The target is a putative transcriptional regulator from Legionella geestiana.

Target sequence: MDPTVLPAAFAARLKDAMLACGHQSQRSTSGVCIHKLAEISGHSVQICRKYLRGETIPDPSKVLEIALKLGVAPGWLLFGELAGTFQIPPNSLVIDKTVLHHVFRRAVALCAVAPPSMNIPLFLSDLVNDLANLEVEDSQSERIVDIAFSSAKYFNVPLPAEA

Starting minibinder: QRRRRRRERRRRRRTIKMLKRLARKFMRKYKGKKLGKLAAAFFPAVSAALKISESAEVAIAVYKIIARRFERALLQ

This is the structural model for those sequences.
């Protein structure tokens, strides 16, 4: 295992988190505002350059502080995909229960009006999979489900090979 | 508060314009193929969904759902 990979990976995630918060900088070789990182971390600009160059990683308590101020999970910032990785099995998904319940409410209504040719189980399983892969605020999730169901009629357009 | 709402509305409008351009490009790419009726339904489905999407984030999410649905149809 190459010990230099961990600090470089931390630097990449730190940059991504800073860009997500709008802390880009055209003047910096790292692409992010080093002075903002110094403000967030309480460290000198010199130390923050080391973090961004992938030369060192802060103490875990400092990683927690930085992560909270950037709105990311500290475990993700420190470990990336390995933090809490383990493992949704390959044929599985994670979905919010309130979103899933709303999908079920709309599915019952769809069954009452859907044409007999509609593959409702496939439509629902594909929709749930797509919703599980989206990152949206909780307040918007039901609206997205509603709009997805309103578009259901367009998914049943017959292919032109028949007459 | 009012400035934030105006900025959000402008962002929504720009996003919907971009998504409609992407949808037209998608439709032109597949026009005339064996999925002609399916491809012809793509832009109406996107346009109807975007019309009722109240934010940029909702519009992007809904576009992804619709586009992925049509991609699956193309691969089957």
């Amino acid at each position: 295992m190459d010990p230099t990979v961990l600090p470089a990976a931390f630097a990449a995630r730190l940059k991504d988190a800073m860009l997500a918060c709008g802390h880009q900088s055209q003047r910096s070789t790292s692409g992010v505002c080093i002075h903002k990182l110094a403000e967030i971390s309480g460290h000198s600009v010199q130390i923050c350059r080391k973090y961004l160059r992938g030369e060192t990683i802060p103490d875990p308590s400092k990683v927690l502080e930085i992560a909270l101020k950037l709105g990311v999970a500290p475990g993700w910032l420190l470990f990336g995909e390995l933090a809490g990785t383990f493992q949704i099995p390959p044929n599985s998904l994670v979905i919010d229960k309130t979103v899933l319940h709303h999908v079920f409410r709309r599915a019952v209504a769809l069954c009452a009006v859907a044409p007999p040719s509609m593959n409702i189980p496939l439509f629902l399983s594909d929709l749930v999979n797509d919703l599980a892969n989206l990152e949206v605020e909780d307040s918007q999730s039901e609206r997205i489900v509603d709009i997805a169901f309103s578009s259901a009629k367009y998914f049943n357009v017959p292919l032109p090979a028949e007459a | 508060q009012r400035r934030r709402r105006r900025r959000e509305r402008r962002r929504r409008r720009r996003t919907i314009k971009m998504l409609k351009r992407l949808a037209r490009k998608f439709m032109r790419k597949y026009k005339g193929k064996k999925l002609g009726k399916l491809a012809a339904a793509f832009f109406p489905a996107v346009s109807a969904a975007l019309k009722i999407s109240e934010s940029a984030e909702v519009a992007i999410a809904v576009y992804k759902i619709i586009a992925r649905r049509f991609e699956r149809a193309l691969l089957q």

All structures and binding effects here were predicted rather than measured, and they may be mistaken.

## Design 1: I66→V

Against the starting binder, I66→V was predicted to be far weaker. I66, in the binder's third helix, had rested against target F155, and with valine there the complex could no longer be modelled reliably. Valine is only one carbon smaller, but it reaches less far and is less comfortable in a helix, and either could have mattered. The starting binder remained the incumbent.

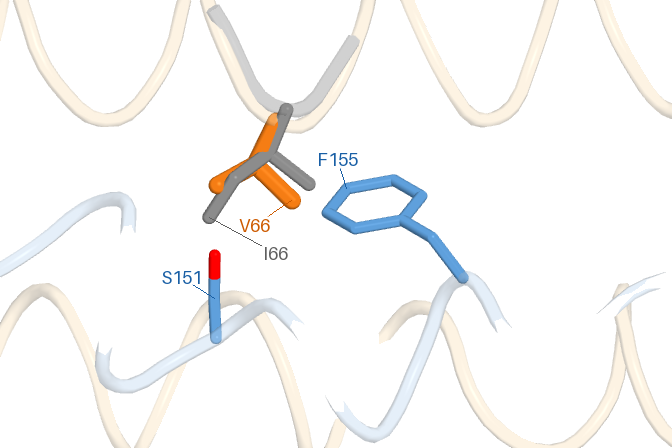
I66→V beside target S151 and F155, with the old side chain in gray, the new one in orange and target residues in blue. These views use one predicted model apiece and draw its polar contacts as dashes; a bond that most other predictions lack is treated as absent in the text.

## Design 2: A73→L

A73→L made the binder bind better, according to the prediction. Alanine, further along helix 3, had made no lasting contact with the target, whereas leucine reached target F155. Binder A48 also picked up a contact with target Y154. A longer hydrophobic side chain probably helped by covering more of the phenylalanine ring. This design became the incumbent.

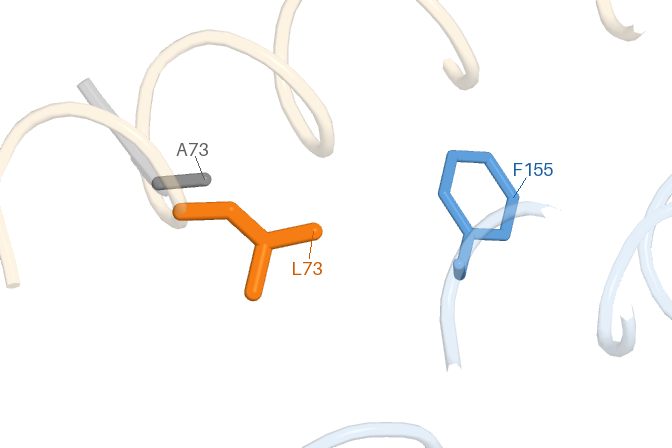
A73→L with target F155.

## Design 3: R68→N

As far as predicted binding went, R68→N was beneficial. The arginine in helix 3 had formed a salt bridge with target D130, and asparagine instead lay against that aspartate and hydrogen-bonded to it. Giving up a charge pair may sound costly, but exposed salt bridges are often worth little, and a short amide has less flexibility to lose on binding. The swap was carried forward.

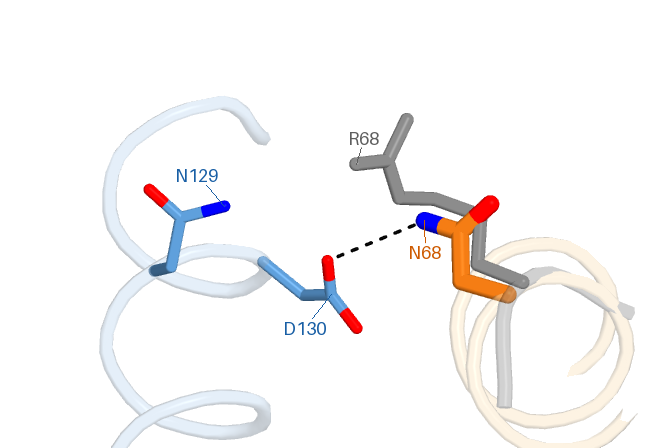
R68→N with target N129 and D130.

## Design 4: A48→H

With A48→H present, the binder's modelled hold on the target stayed about the same. Histidine kept this helix 2 position in contact with target Y154 and added a hydrogen bond to target S150. Elsewhere, binder R69 gained a salt bridge to target D126. The new polar contacts may only have repaid the cost of taking those groups out of water. The incumbent stayed.

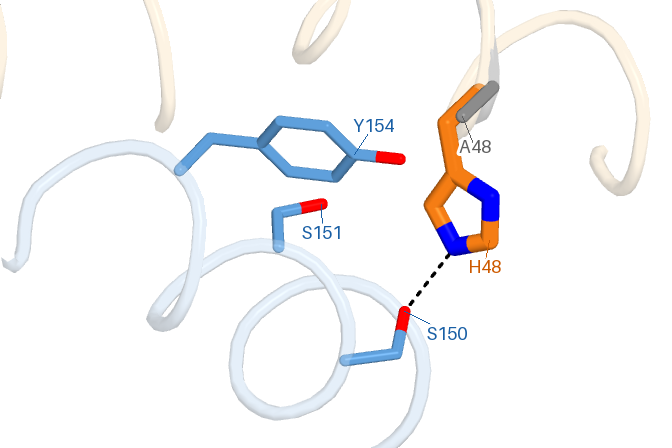
A48→H with target S150, S151 and Y154.

## Design 5: A61→G + K64→E

For the A61→G + K64→E variant, binding was expected to fall far below the incumbent's. A61 in helix 3 had sat against target L134 and I144, which glycine only grazed. Binder position 64 was marginal to L134 as either lysine or glutamate. Binder L38, I65 and I66 also lost their contacts with target F155, A148 and S151, respectively.

Glycine removes a methyl group and destabilizes helices, while glutamate adds negative charge to a helix facing target aspartates. Both were plausible culprits, and the design could not separate them. Neither was kept.

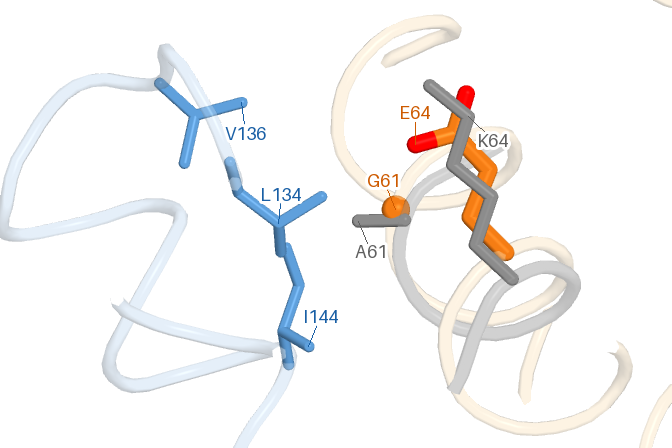
A61→G + K64→E with target L134, V136 and I144.

## Design 6: A48→H + E57→A

Compared with the incumbent, A48→H + E57→A was computed to be stronger. Histidine again hydrogen-bonded to target S150, and this time it nestled against S150 and S151 as well as Y154. Binder position 57, early in helix 3, only brushed target Q140 before and after.

Since A48→H alone had been neutral on the same incumbent, E57→A evidently contributed, either by itself or together with histidine. Its own contacts did not explain how, though alanine might have steadied the helix. Both swaps were kept.

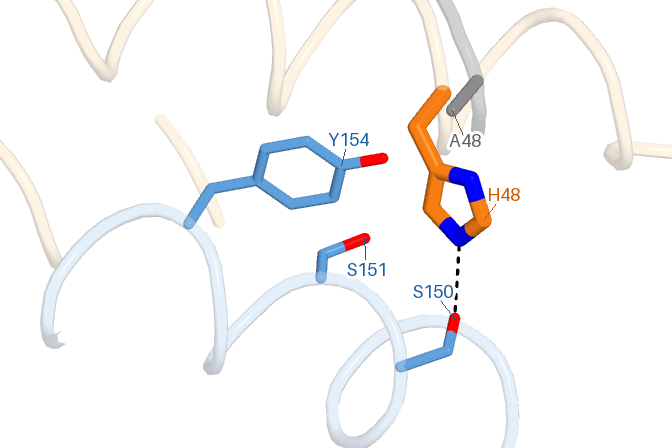
A48→H with target S150, S151 and Y154.

## Design 7: A41→M

A41→M left the binder binding worse in the prediction. The helix 2 alanine had touched target F155, but methionine met target V157 instead, and binder H48 lost its close fit against target S150. The longer side chain may have nudged the helix out of place, which suggested that this spot suited something small. A41 stayed.

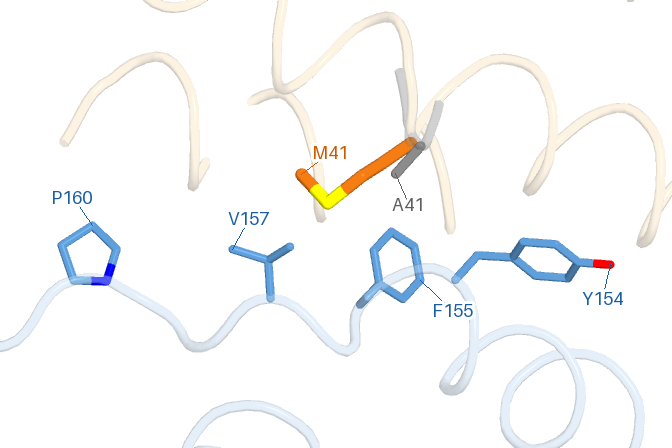
A41→M with target Y154, F155, V157 and P160.

## Design 8: K17→R

In terms of computed binding, K17→R was neutral. Neither side chain made a persistent target contact from this position in helix 1, and the swap preserved the positive charge, so there was little reason for a change. It was not adopted.

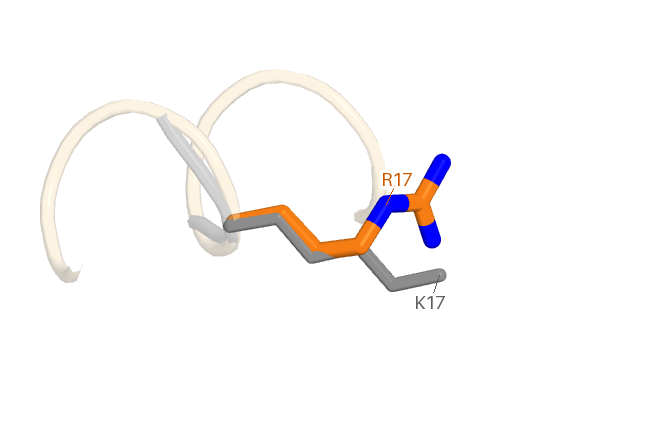
K17→R, with no target residue near enough to be drawn.

## Design 9: G36→R + S53→A

With G36→R + S53→A in place, the predicted grip on the target loosened. Binder position 36, in the loop before helix 2, did not engage the target as either residue. Position 53, in the loop after that helix, only skimmed target I147 in both forms. The contacts therefore offered no explanation. Glycine permits backbone angles that arginine disfavors, so loop strain was possible, but neither swap was tested alone. The pair was dropped.

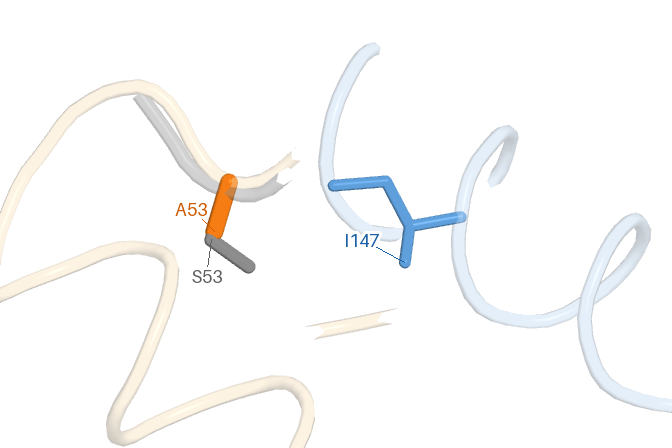
S53→A with target I147.

## Design 10: G32→T

The G32→T variant was expected to bind about as well as the incumbent. This binder loop position had no stable contact with the target before or after, and it apparently tolerated a branched side chain in place of glycine. The incumbent was unchanged.

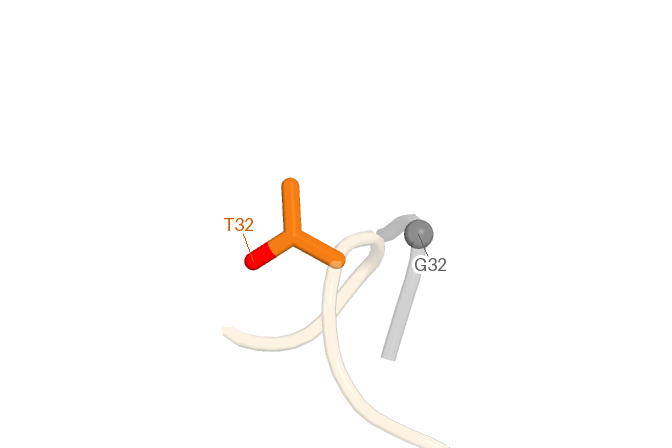
G32→T, with no target residue close enough to show.

## Design 11: P44→A + S53→A + E54→N

Set against the incumbent, P44→A + S53→A + E54→N was predicted to be stronger. Alanine preserved proline's contact with target Y154 from helix 2, and binder position 53 remained at the fringe of target I147. In the same loop, E54 had leaned on target R143 and formed a salt bridge with it, while asparagine hardly reached it. Meanwhile, new contacts appeared between binder A41 and target V157, binder F42 and target F155, and binder L73 and target L159.

Replacing proline restores a backbone NH and could have let helix 2 settle closer to the target, although no single swap could be credited. The R143 salt bridge, at least, was dispensable in this combination. All three swaps entered the incumbent.

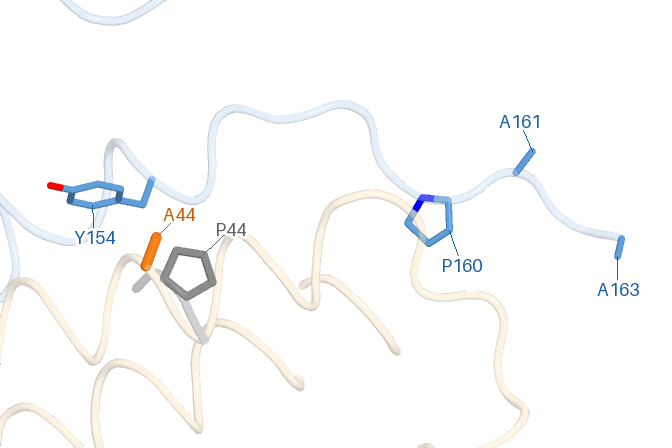
P44→A with target Y154, P160, A161 and A163.

## Design 12: K34→N

K34→N made no real difference to how well the binder was predicted to bind. Lysine, in the loop before helix 2, had made glancing contact with target P160, and asparagine did the same with P160 and A161. Such peripheral contacts seemed to count for little, and K34 was retained.

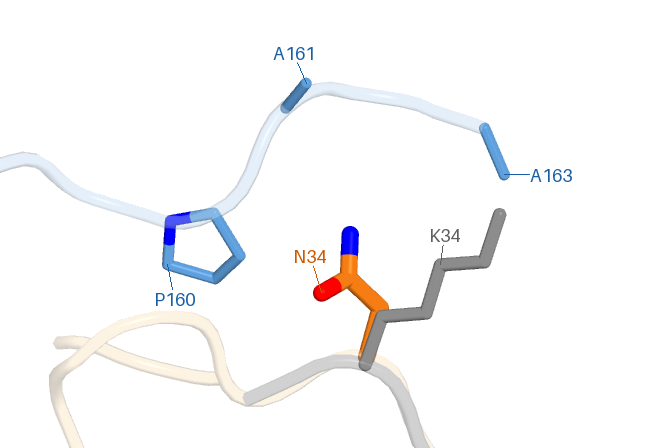
K34→N with target P160, A161 and A163.

## Design 13: A49→P

Where modelled binding was concerned, A49→P was severely detrimental. Alanine had lightly touched target I147 and S151. Proline pressed more closely on I147, and binder R69 gained a salt bridge to target D126. Earlier in helix 2, however, binder K37 lost target V157, while binder A41 and F42 lost target F155. Proline interrupts helical hydrogen bonding, so a distorted helix probably cost more than the new contacts returned. The swap was discarded.

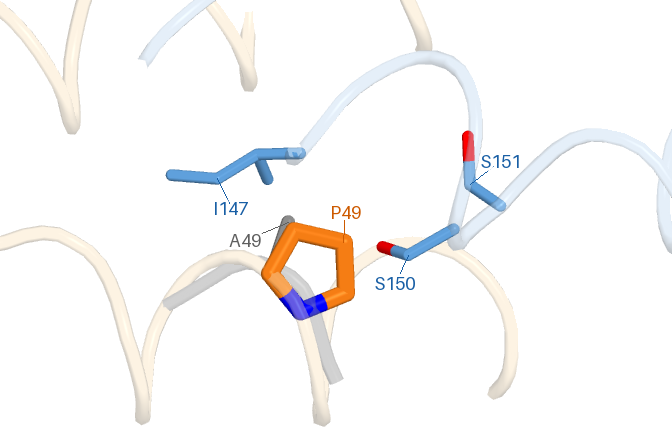
A49→P with target I147, S150 and S151.

## Design 14: L35→K + L38→F + V58→L

Given L35→K + L38→F + V58→L, the binder's computed hold slackened greatly. Lysine gave up the faint contact that binder loop residue L35 had with target P160. In helix 2, phenylalanine kept P160 but traded target L159 for V157. In helix 3, leucine kept target I144 and exchanged Q140 for R143 and I147.

As in design 13, binder R69 gained its salt bridge to target D126, while binder K37 came away from target V157 and binder A41 and F42 from target F155. Extra bulk may have shifted the helices, but the blame could not be assigned to one swap. None was carried forward.

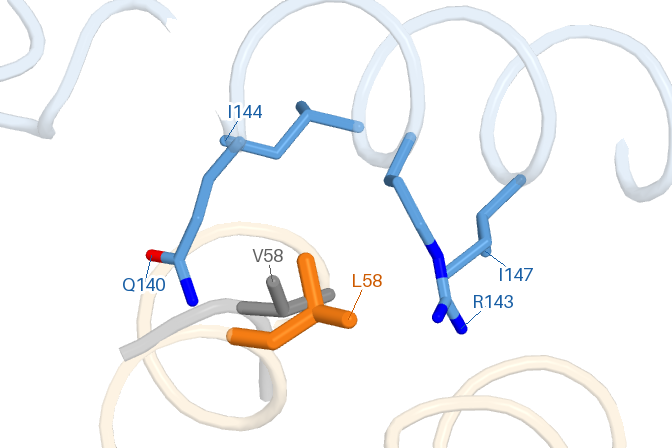
V58→L with target Q140, R143, I144 and I147.

## Design 15: A53→H

With the A53→H variant, binding was expected to drop far below that of the incumbent. Alanine had sat just at the edge of target I147, and histidine yielded no trustworthy bound structure. Both serine and alanine had been accommodated in this binder loop, so the ring may simply have been too large. A53 stayed.

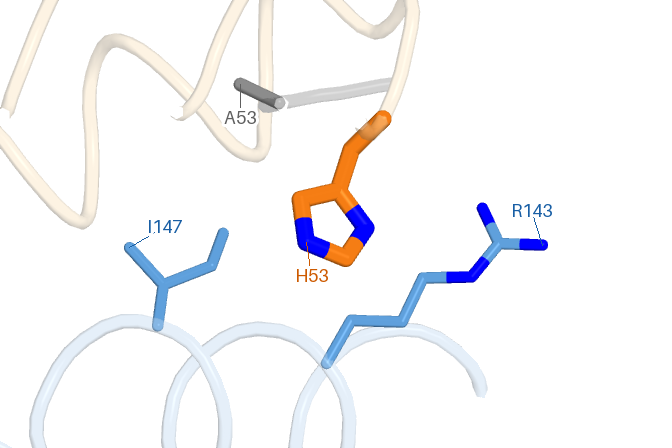
A53→H with target R143 and I147.

## Design 16: S55→A

S55→A and the incumbent were predicted to be roughly equivalent. The serine, in the loop leading into helix 3, had hydrogen-bonded to target Q140, which alanine merely brushed. That bond apparently added little, perhaps because water could replace it. The swap was not kept.

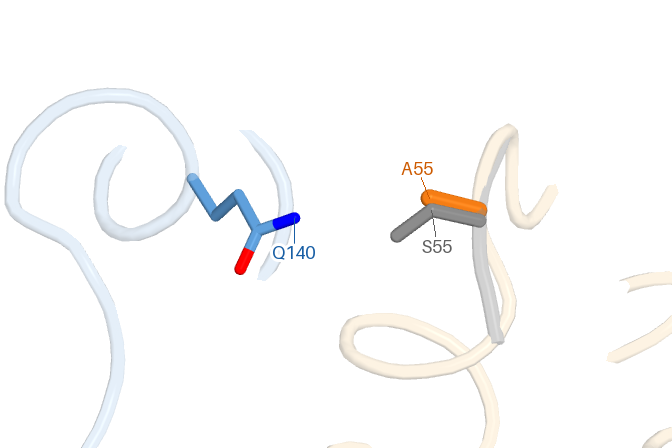
S55→A with target Q140.

## The final binder and what the target wants

Design 11 was the best overall and was predicted to bind far better than the start. It carried P44→A + A48→H + S53→A + E54→N + E57→A + R68→N + A73→L.

Final sequence: QRRRRRRERRRRRRTIKMLKRLARKFMRKYKGKKLGKLAAAFFAAVSHALKIANSAAVAIAVYKIIANRFERLLLQ

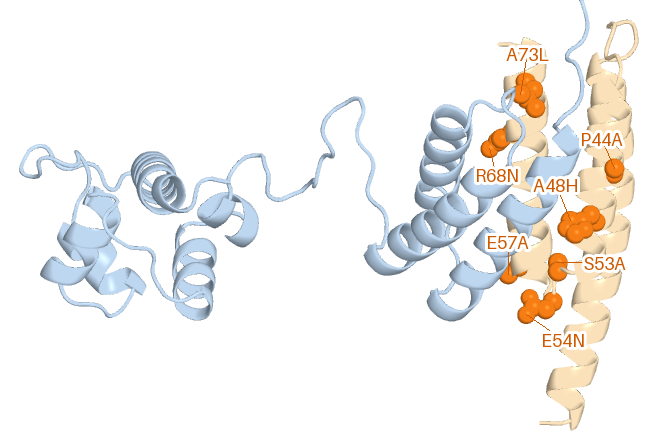
The whole final complex, with the target in pale blue, the binder in pale orange and side chains that differ from the start as orange spheres.

The predictions favored a largely hydrophobic face built from helices 2 and 3. Its center was target F155, surrounded by binder A41, F42, A45, I66, R69, F70 and L73. Isoleucine was much preferred to valine at 66, and leucine to alanine at 73. Binder I52, V58, A61, V62 and I65 covered the neighboring patch of target L127, L134, I144 and I147, while binder L38 met target L159 and P160.

Polar side chains suited the edges, with binder N68 at target D130 and binder R72 at target D126 and D130. Binder H48 reached target S150, though it was favored only in the company of E57→A. Extra salt bridges and hydrogen bonds did not reliably improve predicted binding.

The predictions favored keeping binder positions 41 and 53 small and avoiding proline at 49. They also argued against A61→G + K64→E, G36→R + S53→A and L35→K + L38→F + V58→L as combinations. Above all, they favored keeping both helices seated against target F155.